# Substitutions in a minibinder against a DUF2004 domain-containing protein

The target was a DUF2004 domain-containing protein from unclassified Bacteroidota, and the sequence used may be a single domain of it. Its site was a face of strands and flanking loops, where many acidic residues surround aromatic and aliphatic side chains.

Target sequence: MEIKVKNGIDNLLFGASRELVEKTLGKFDKEYFDDDGNILYQYNKLKLTLTFYKDEGFKLAYIQCSSNEITLFGEKIIGKDLEGVFKLLEEKEISDFEYEDYDSFETYTNEDNWLVLNIEYGEVNEIEIGVIINDDDEYEWKV

Starting design: MSLFRPMIKKSRKALFSVLRFVEENPDLDNIEEIAVEKLEKQGMSEQALKRAKKIVLKRIRELQQ

The predicted pose of the binder on its target:
């Protein structure tokens, strides 16, 4: 299961409809709404949470995953040491992460790629990616 | 709160400061231009700035309805 920074996960790309997601992944385990009215789908076996933006016609816009089966640039990163992950990302020209400490977990965020690494016990335990905004100030939908 | 992920705390603070300004001054002439200029001076990353602009402009338009 490959995380594609700025693009999506496997063949599910940013901009996908809820109907396409359900056709591809099956029925979600949980559906809920955030404070902005966006819809979130949770897939427990895949450890995957998908967010659909209300203001964009509920297009797939954000992906969170903690499955140890995920890959980033072809490498498994869940449970990998942080130095090794940053070396991989730097080779792909993704650098300049901002560190934040939230007591029970830590994050490293690259805002320009809309990418977050969630850290517990010195290891990556979750990855988050989102759709970016292009130079015309529009979301860069991939479908 | 998915619209703010993955904004770092610095970017969120800048965004909320401008949102407060807009909410306190909904009838100010040229409020859209003024709000965008305020965001541009916050030292935000390019993606955070683009995201914040969309959020602030939407809020202004809601207040003017």
């Amino acid at each position: 299961m490959e995380i594609k920074v700025k693009n999506g996960i496997d063949n599910l790309l940013f901009g996908a409809s809820r109907e396409l997601v359900e056709k591809t992944l099956g029925k979600f385990d949980k559906e809920y709404f955030d404070d902005d009215g966006n819809i979130l789908y949770q897939y427990n076996k895949l450890k995957l949470t998908l967010t659909f933006y209300k203001d964009e016609g509920f297009k797939l816009a954000y992906i969170q995953c903690s499955s140890n089966e995920i890959t980033l640039f072809g490498e498994k990163i869940i449970g990998k040491d942080l130095e090794g992950v940053f070396k991989l990302l730097e080779e792909k020209e993704i650098s300049d992460f901002e560190y934040e400490d939230y007591d029970s977990f830590e994050t490293y965020t690259n805002e320009d790629n809309w990418l977050v690494l969630n850290i517990e016990y010195g290891e990556v335990n979750e990855i988050e990616i989102g759709v970016i905004i292009n130079d015309d100030d529009e979301y860069e939908w991939k479908v | 709160m998915s619209l703010f992920r993955p904004m770092i705390k610095k970017s969120r603070k800048a965004l909320f400061s401008v949102l407060r300004f807009v909410e306190e001054n909904p009838d100010l002439d040229n409020i859209e231009e003024i709000a965008v200029e305020k965001l541009e001076k916050q030292g935000m990353s390019e993606q955070a700035l683009k995201r914040a602009k969309k959020i602030v402009l939407k809020r202004i338009r809601e207040l003017q309805q």

The 65-residue binder met this face mainly through its N-terminal loop, the start of helix 1, and helix 3, and it served as the first lead. Every structure and outcome below was computed, and none was measured.

## Design 1: M1F and I8V

Binder M1 only grazed target D34, D35 and D36, while I8 lay against target E98, E100, T109 and E111. The predicted effect was neutral, and the current lead stayed. V8 kept that packing and the backbone hydrogen bond to E111, and F1 remained peripheral, so little had changed.

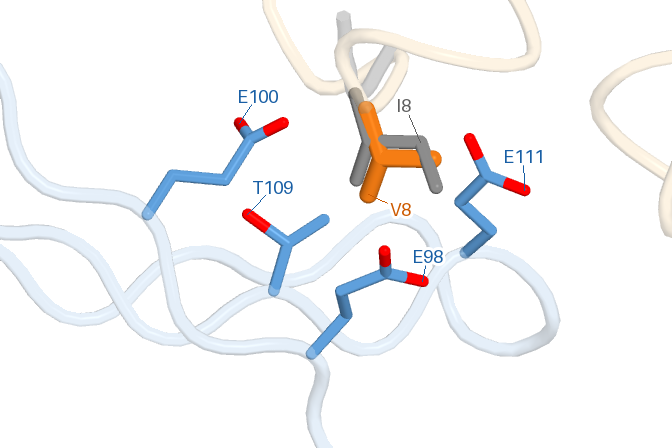
I8V near target E98, E100, T109 and E111, with the old side chain gray, the new one orange and target residues blue. Each close-up shows one of several predicted models, with close polar atoms joined by dashes; a bond that most other predictions lack is treated as absent in the text.

## Design 2: L3E and K54E

Binder L3 rested on target D36 and Y53. Binder K54 lay along target I133 and Y139 and hydrogen-bonded to the D137 backbone. The predicted effect was strongly negative, and no reliable pose emerged. Reversing the charge at 54 beside an acidic loop was a plausible cause, though the substitutions were not separated.

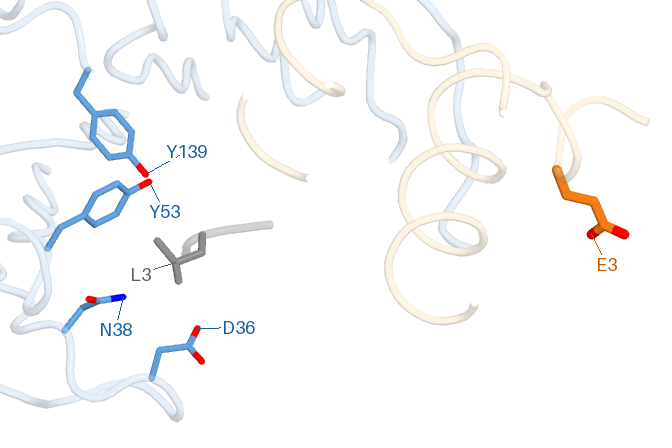
L3E laid onto the earlier pose, with target D36, N38, Y53 and Y139.

## Design 3: A48E and R51D

In helix 3, A48 brushed target E111 and W114, while R51 packed against target W114 and I133 and hydrogen-bonded to the V131 backbone. The pair had a large negative predicted effect, leaving the binder's placement uncertain. Carboxylates probably suited this partly hydrophobic patch poorly, especially with target E111 nearby.

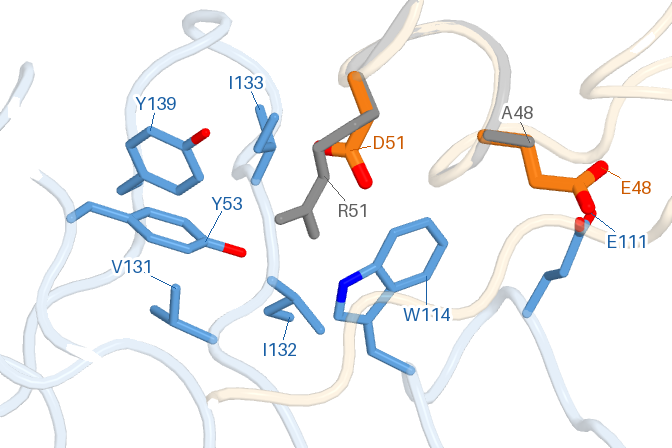
R51D and A48E laid onto the earlier pose, around target E111, W114, V131 and I133.

## Design 4: R5I and I8H

Binder R5 lay on target Y62 and formed a salt bridge with E128, while binder I8 sat against target E98, E100, T109 and E111. Here the predicted effect was sharply negative. I5 found no stable contact, and H8 packed only on E98, though it hydrogen-bonded to target Y99 and E111. Losing the arginine's anchorage may have outweighed a new salt bridge from binder R12 to target E100.

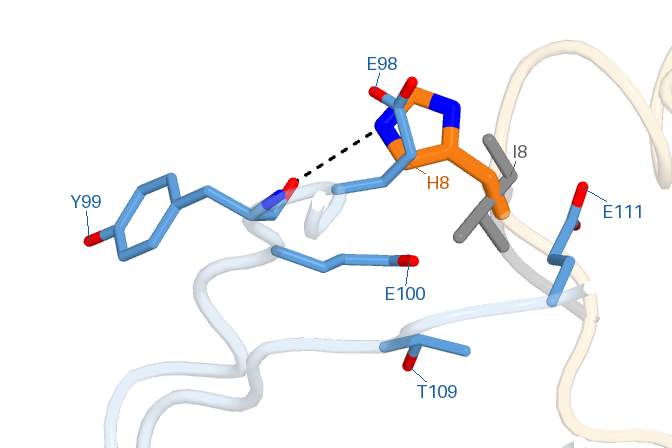
I8H with target E98, Y99, E100, T109 and E111.

## Design 5: K9E and R51Q

Binder K9 packed on target E100 and Y102, and binder R51 touched target W114, I133 and V131. The predicted effect was heavily negative, with no dependable pose. Together the substitutions removed positive charge and placed an acid beside E100, which may have been too much for this acidic face.

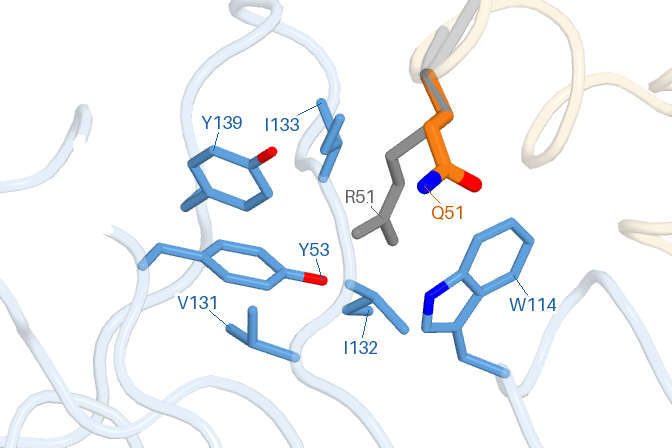
R51Q laid onto the earlier pose, near target W114, V131 and I133.

## Design 6: P6F and K9E

Binder P6 sat on target Y62 and W114, and binder K9 on target E100 and Y102. This design had a negative predicted effect. F6 extended its packing to target Q64 and E128, but E9 lost Y102 and faced the like charge of E100. Repulsion may have cancelled any benefit from the larger ring.

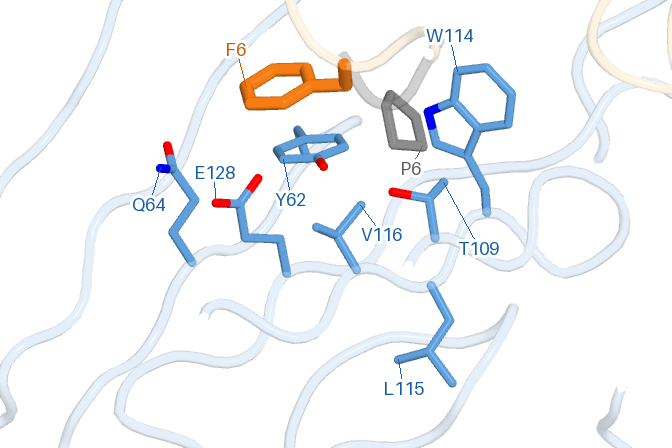
P6F with target Y62, Q64, W114 and E128.

## Design 7: L3W and K58S

Binder L3 touched target D36 and Y53, and binder K58 made a salt bridge with target D55. The predicted effect came out negative. W3 kept only D36, and S58 had no lasting contact. Either the lost Y53 packing or the lost charge pair could have been responsible.

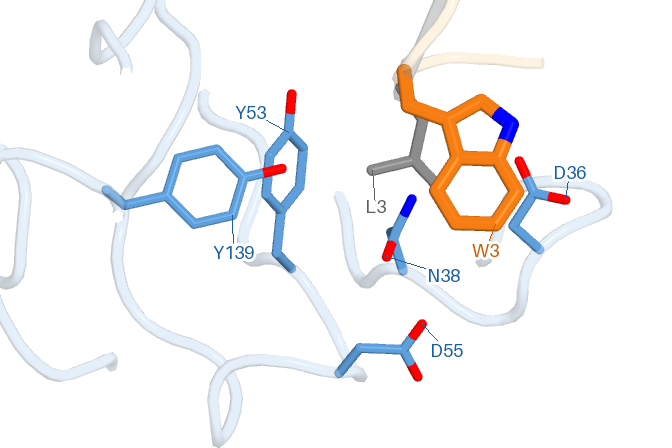
L3W near target D36, Y53 and D55.

## Design 8: L3V and K54R

Binder L3 met target D36 and Y53, while binder K54 met target I133, Y139 and the D137 backbone. No appreciable effect was predicted, so the current lead was kept. V3 retained Y53, and R54 preserved the lysine's contacts while adding a salt bridge to target E56. Arginine apparently served as well as lysine, both being long and basic.

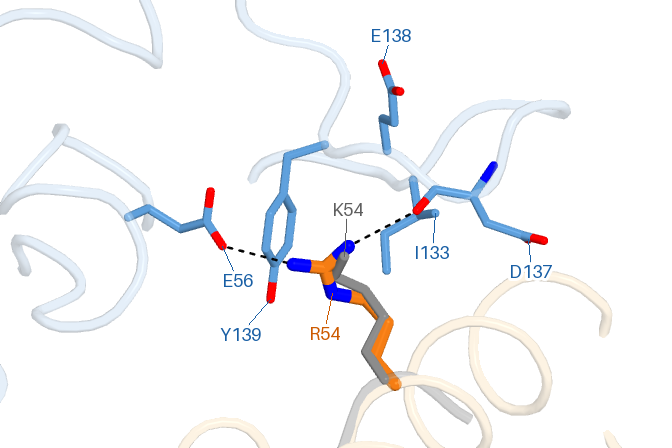
K54R with target E56, I133, D137 and Y139.

## Design 9: L3E and P6G

In the binder's loop, L3 packed on target D36 and Y53, and P6 on target Y62 and W114. The predicted effect was positive, and this design became the current lead.

G6 made a backbone hydrogen bond to Y62. Binder S2 gained one to target D36, and binder R5 formed a salt bridge with target D34, although binder K54 lost its bond to target D137. Glycine is flexible and has the backbone NH that proline lacks, so the loop may have settled better. E3 sat near the like charge of target D55 and offered no obvious advantage, but its presence here pointed toward K54E as the trouble in design 2.

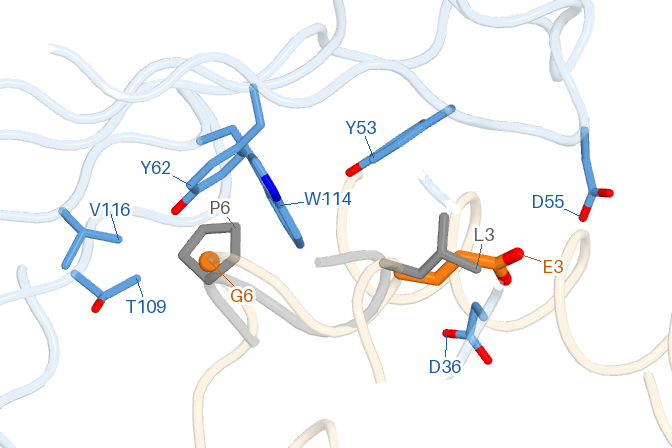
P6G and L3E near target D36, Y53, D55, Y62 and W114.

## Design 10: R51A and K54N

Binder R51 lay on target W114 and I133 and bonded to the V131 backbone, while binder K54 lay on target I133 and Y139. A large negative effect was predicted, and the complex had no trustworthy arrangement. The shorter side chains probably could not cover the patch around I133.

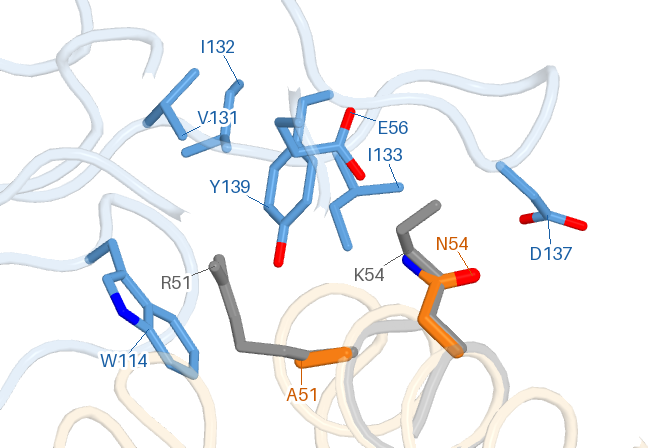
R51A and K54N laid onto the earlier pose, with target W114, V131, I133 and Y139.

## Design 11: S45K and R51Q

Binder S45 hydrogen-bonded to target E111, and binder R51 contacted target W114, I133 and the V131 backbone. With a positive predicted effect, this pair was carried into the current lead.

Q51 reproduced the arginine's packing and hydrogen bond, suggesting that reach and a donor mattered more than charge there. Binder K54 regained its bond to target D137. K45 merely skimmed target D96, E111 and D112, but may have supplied favorable charge. R51Q had fared differently in design 5, on an earlier lead and with a partner that removed positive charge.

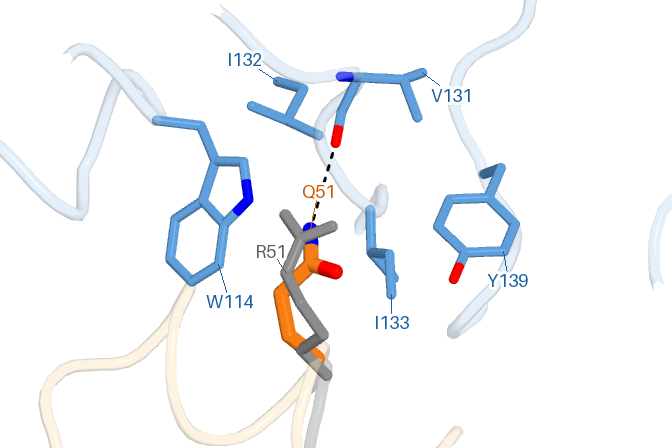
R51Q with target W114, V131, I132, I133 and Y139.

## Design 12: M1L and I8Q

Binder M1 hardly reached target D35 and D36, and binder I8 packed on target E98, E100, T109 and E111. The predicted effect was negligible, and neither substitution was kept. L1 packed on D36 and Q8 added a hydrogen bond to E111, but binder R5 and G6 lost backbone bonds to target W114 and Y62. Gains and losses seemed to balance.

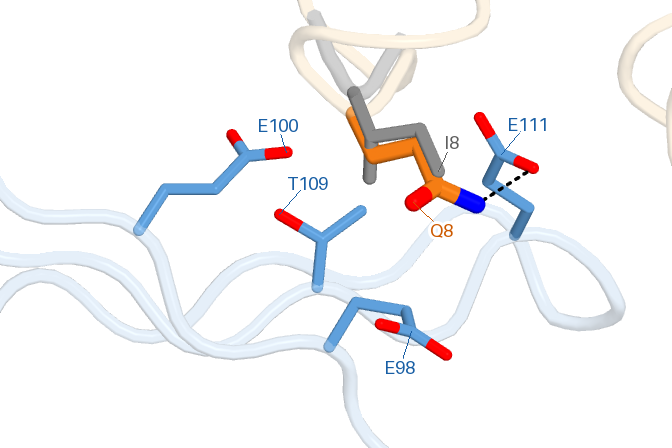
I8Q with target E98, E100, T109 and E111.

## Design 13: S2R and Q47R

Binder S2 hydrogen-bonded to target D34 and D36. Binder Q47 nestled among target E111, D112, W114, I132 and I133, bonding to the I133 backbone. The predicted effect was strongly negative, and no convincing pose remained. Despite its complementary charge, arginine may have been too bulky at one or both positions.

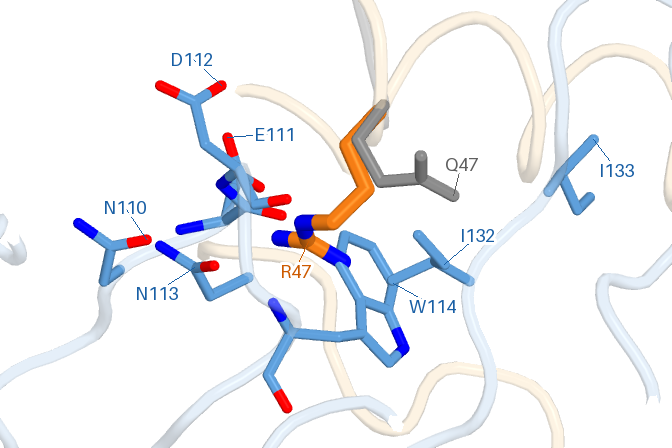
Q47R laid onto the earlier pose, among target E111, D112, W114, I132 and I133.

## Design 14: K9G and R12K

In helix 1, K9 packed on target E100 and Y102 and hydrogen-bonded to E100 and D101, while R12 grazed target Y102. The predicted effect was neutral, leaving the current lead in place. G9 kept only the backbone bond to E100, and K12 stayed marginal. The lysine at 9 thus looked dispensable, so design 6 may have suffered more from adding an acid than from losing a base.

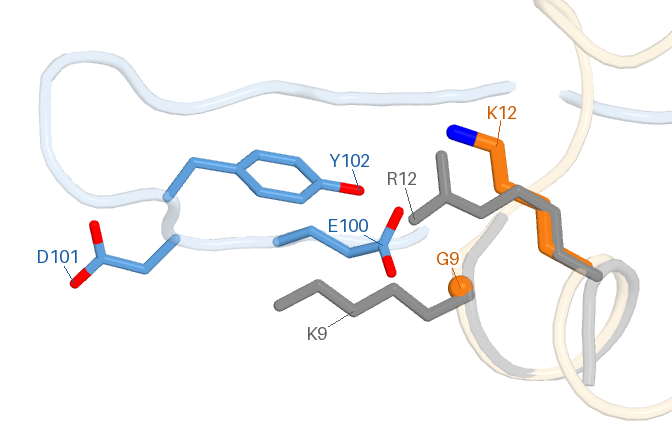
K9G and R12K with target E100, D101 and Y102.

## Design 15: R5Y and K50G

Binder R5 formed a salt bridge with target D34 and contacted Y62 and W114. Binder K50 packed and hydrogen-bonded along target I133 and N134 and paired with D135. For this pair the predicted effect was severely negative, with the pose unresolved. Both salt bridges were necessarily forfeited, and glycine may also have loosened helix 3.

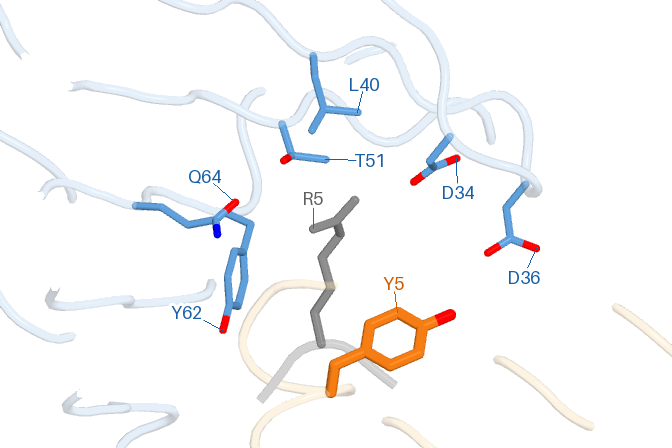
R5Y laid onto the earlier pose, near target D34, Y62 and Q64.

## Design 16: R5K and Q47E

Binder R5 touched target D34, Y62 and W114, while binder Q47 sat by target E111 and D112 and bonded to the I133 backbone. The predicted effect was large and negative, and the binder could not be placed reliably. Glutamate lacks glutamine's side-chain donor and would have faced acidic neighbors. Lysine may also have been a poor replacement for arginine's flat guanidinium group.

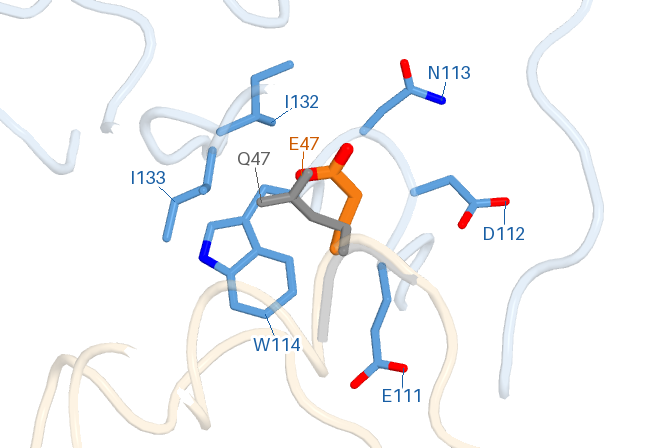
Q47E laid onto the earlier pose, with target E111, D112, W114 and I133.

## Design 17: M7F and I8S

Binder M7 rested on target W114, and binder I8 on target E98, E100, T109 and E111. The effect was predicted to be positive, and both substitutions entered the current lead.

F7 stayed on W114, while S8 kept the backbone bond to E111 and added a side-chain one. Binder R5 and A48 gained packing on target Q64 and E111, respectively, although binder R5 and K9 lost backbone bonds. An aromatic partner for the tryptophan and a small hydroxyl among the acids could each have helped. Q8 had also bonded to E111 without a net gain, so that bond alone was an incomplete explanation.

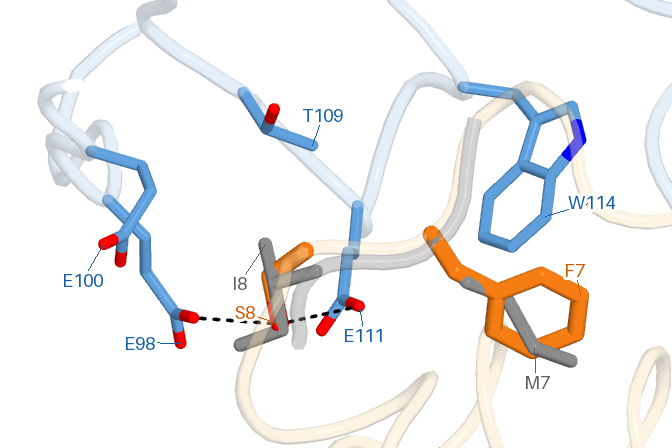
I8S and M7F with target E98, E100, T109, E111 and W114.

## Design 18: S11A and Q47V

Binder S11 hydrogen-bonded to target E111. Binder Q47 packed on target E111, W114 and I132 and bonded to the I133 backbone. The prediction showed a strongly negative effect and no credible pose. Neither new side chain could donate a hydrogen bond, which likely undermined this part of the interface.

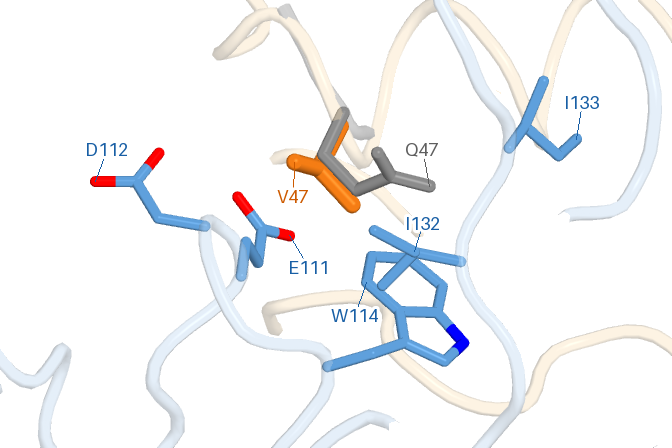
Q47V laid onto the earlier pose, near target E111, W114, I132 and I133.

## Design 19: K9I and Q51V

Binder K9 packed on target E100 and Y102 and made a salt bridge with E100. Binder Q51 lay on target W114 and I133 and bonded to the V131 backbone. The predicted effect was negative. I9 kept only packing on E100, and V51 kept its packing without the hydrogen bond. Since glycine had been tolerated at 9, the missing donor at 51 was the likelier cause, though binder R5 also lost target Q64 and E128.

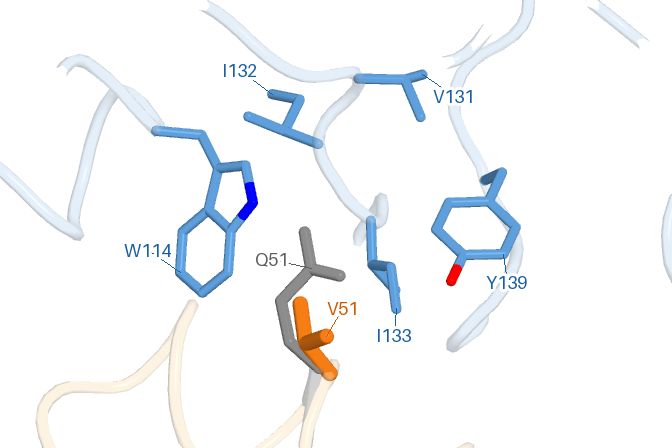
Q51V with target W114, V131, I132, I133 and Y139.

## The final design

Design 17 was the best overall, carrying L3E, P6G, M7F, I8S, S45K and R51Q. Its interface was modelled with confidence, and its predicted binding was far better than that of the start.

Final sequence: MSEFRGFSKKSRKALFSVLRFVEENPDLDNIEEIAVEKLEKQGMKEQALKQAKKIVLKRIRELQQ

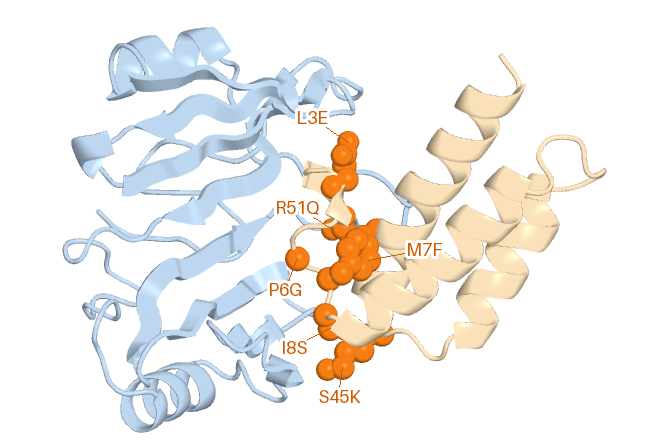
The final complex, with the target pale blue, the binder pale orange and side chains that differ from the start as orange spheres.

## What the target wanted

Because substitutions came in pairs, preferences at single positions remained inferences. In the binder's loop, the predictions favored arginine at 5 against target Y62, Q64 and E128, glycine at 6, phenylalanine at 7 on target W114, and serine at 8 by target E111. Serines at 2 and 11 supplied hydrogen bonds to target acids. Positions 1 and 3 were more permissive.

On helix 3, the predictions favored long side chains that both packed and donated hydrogen bonds to the target backbone from V131 to D137. These were glutamine at 47, lysine at 50, glutamine or arginine at 51, and lysine or arginine at 54. Binder K58 paired with target D55, and a lysine at 45 sat loosely by the acidic edge.

The predictions disfavored designs that replaced binder R5 or Q47, put short side chains at 50, 51 or 54, or introduced acids at 9, 47, 48, 51 or 54. Charge alone was an unreliable guide, since the best design included E3 and the design with added arginines at 2 and 47 lost its modelled pose.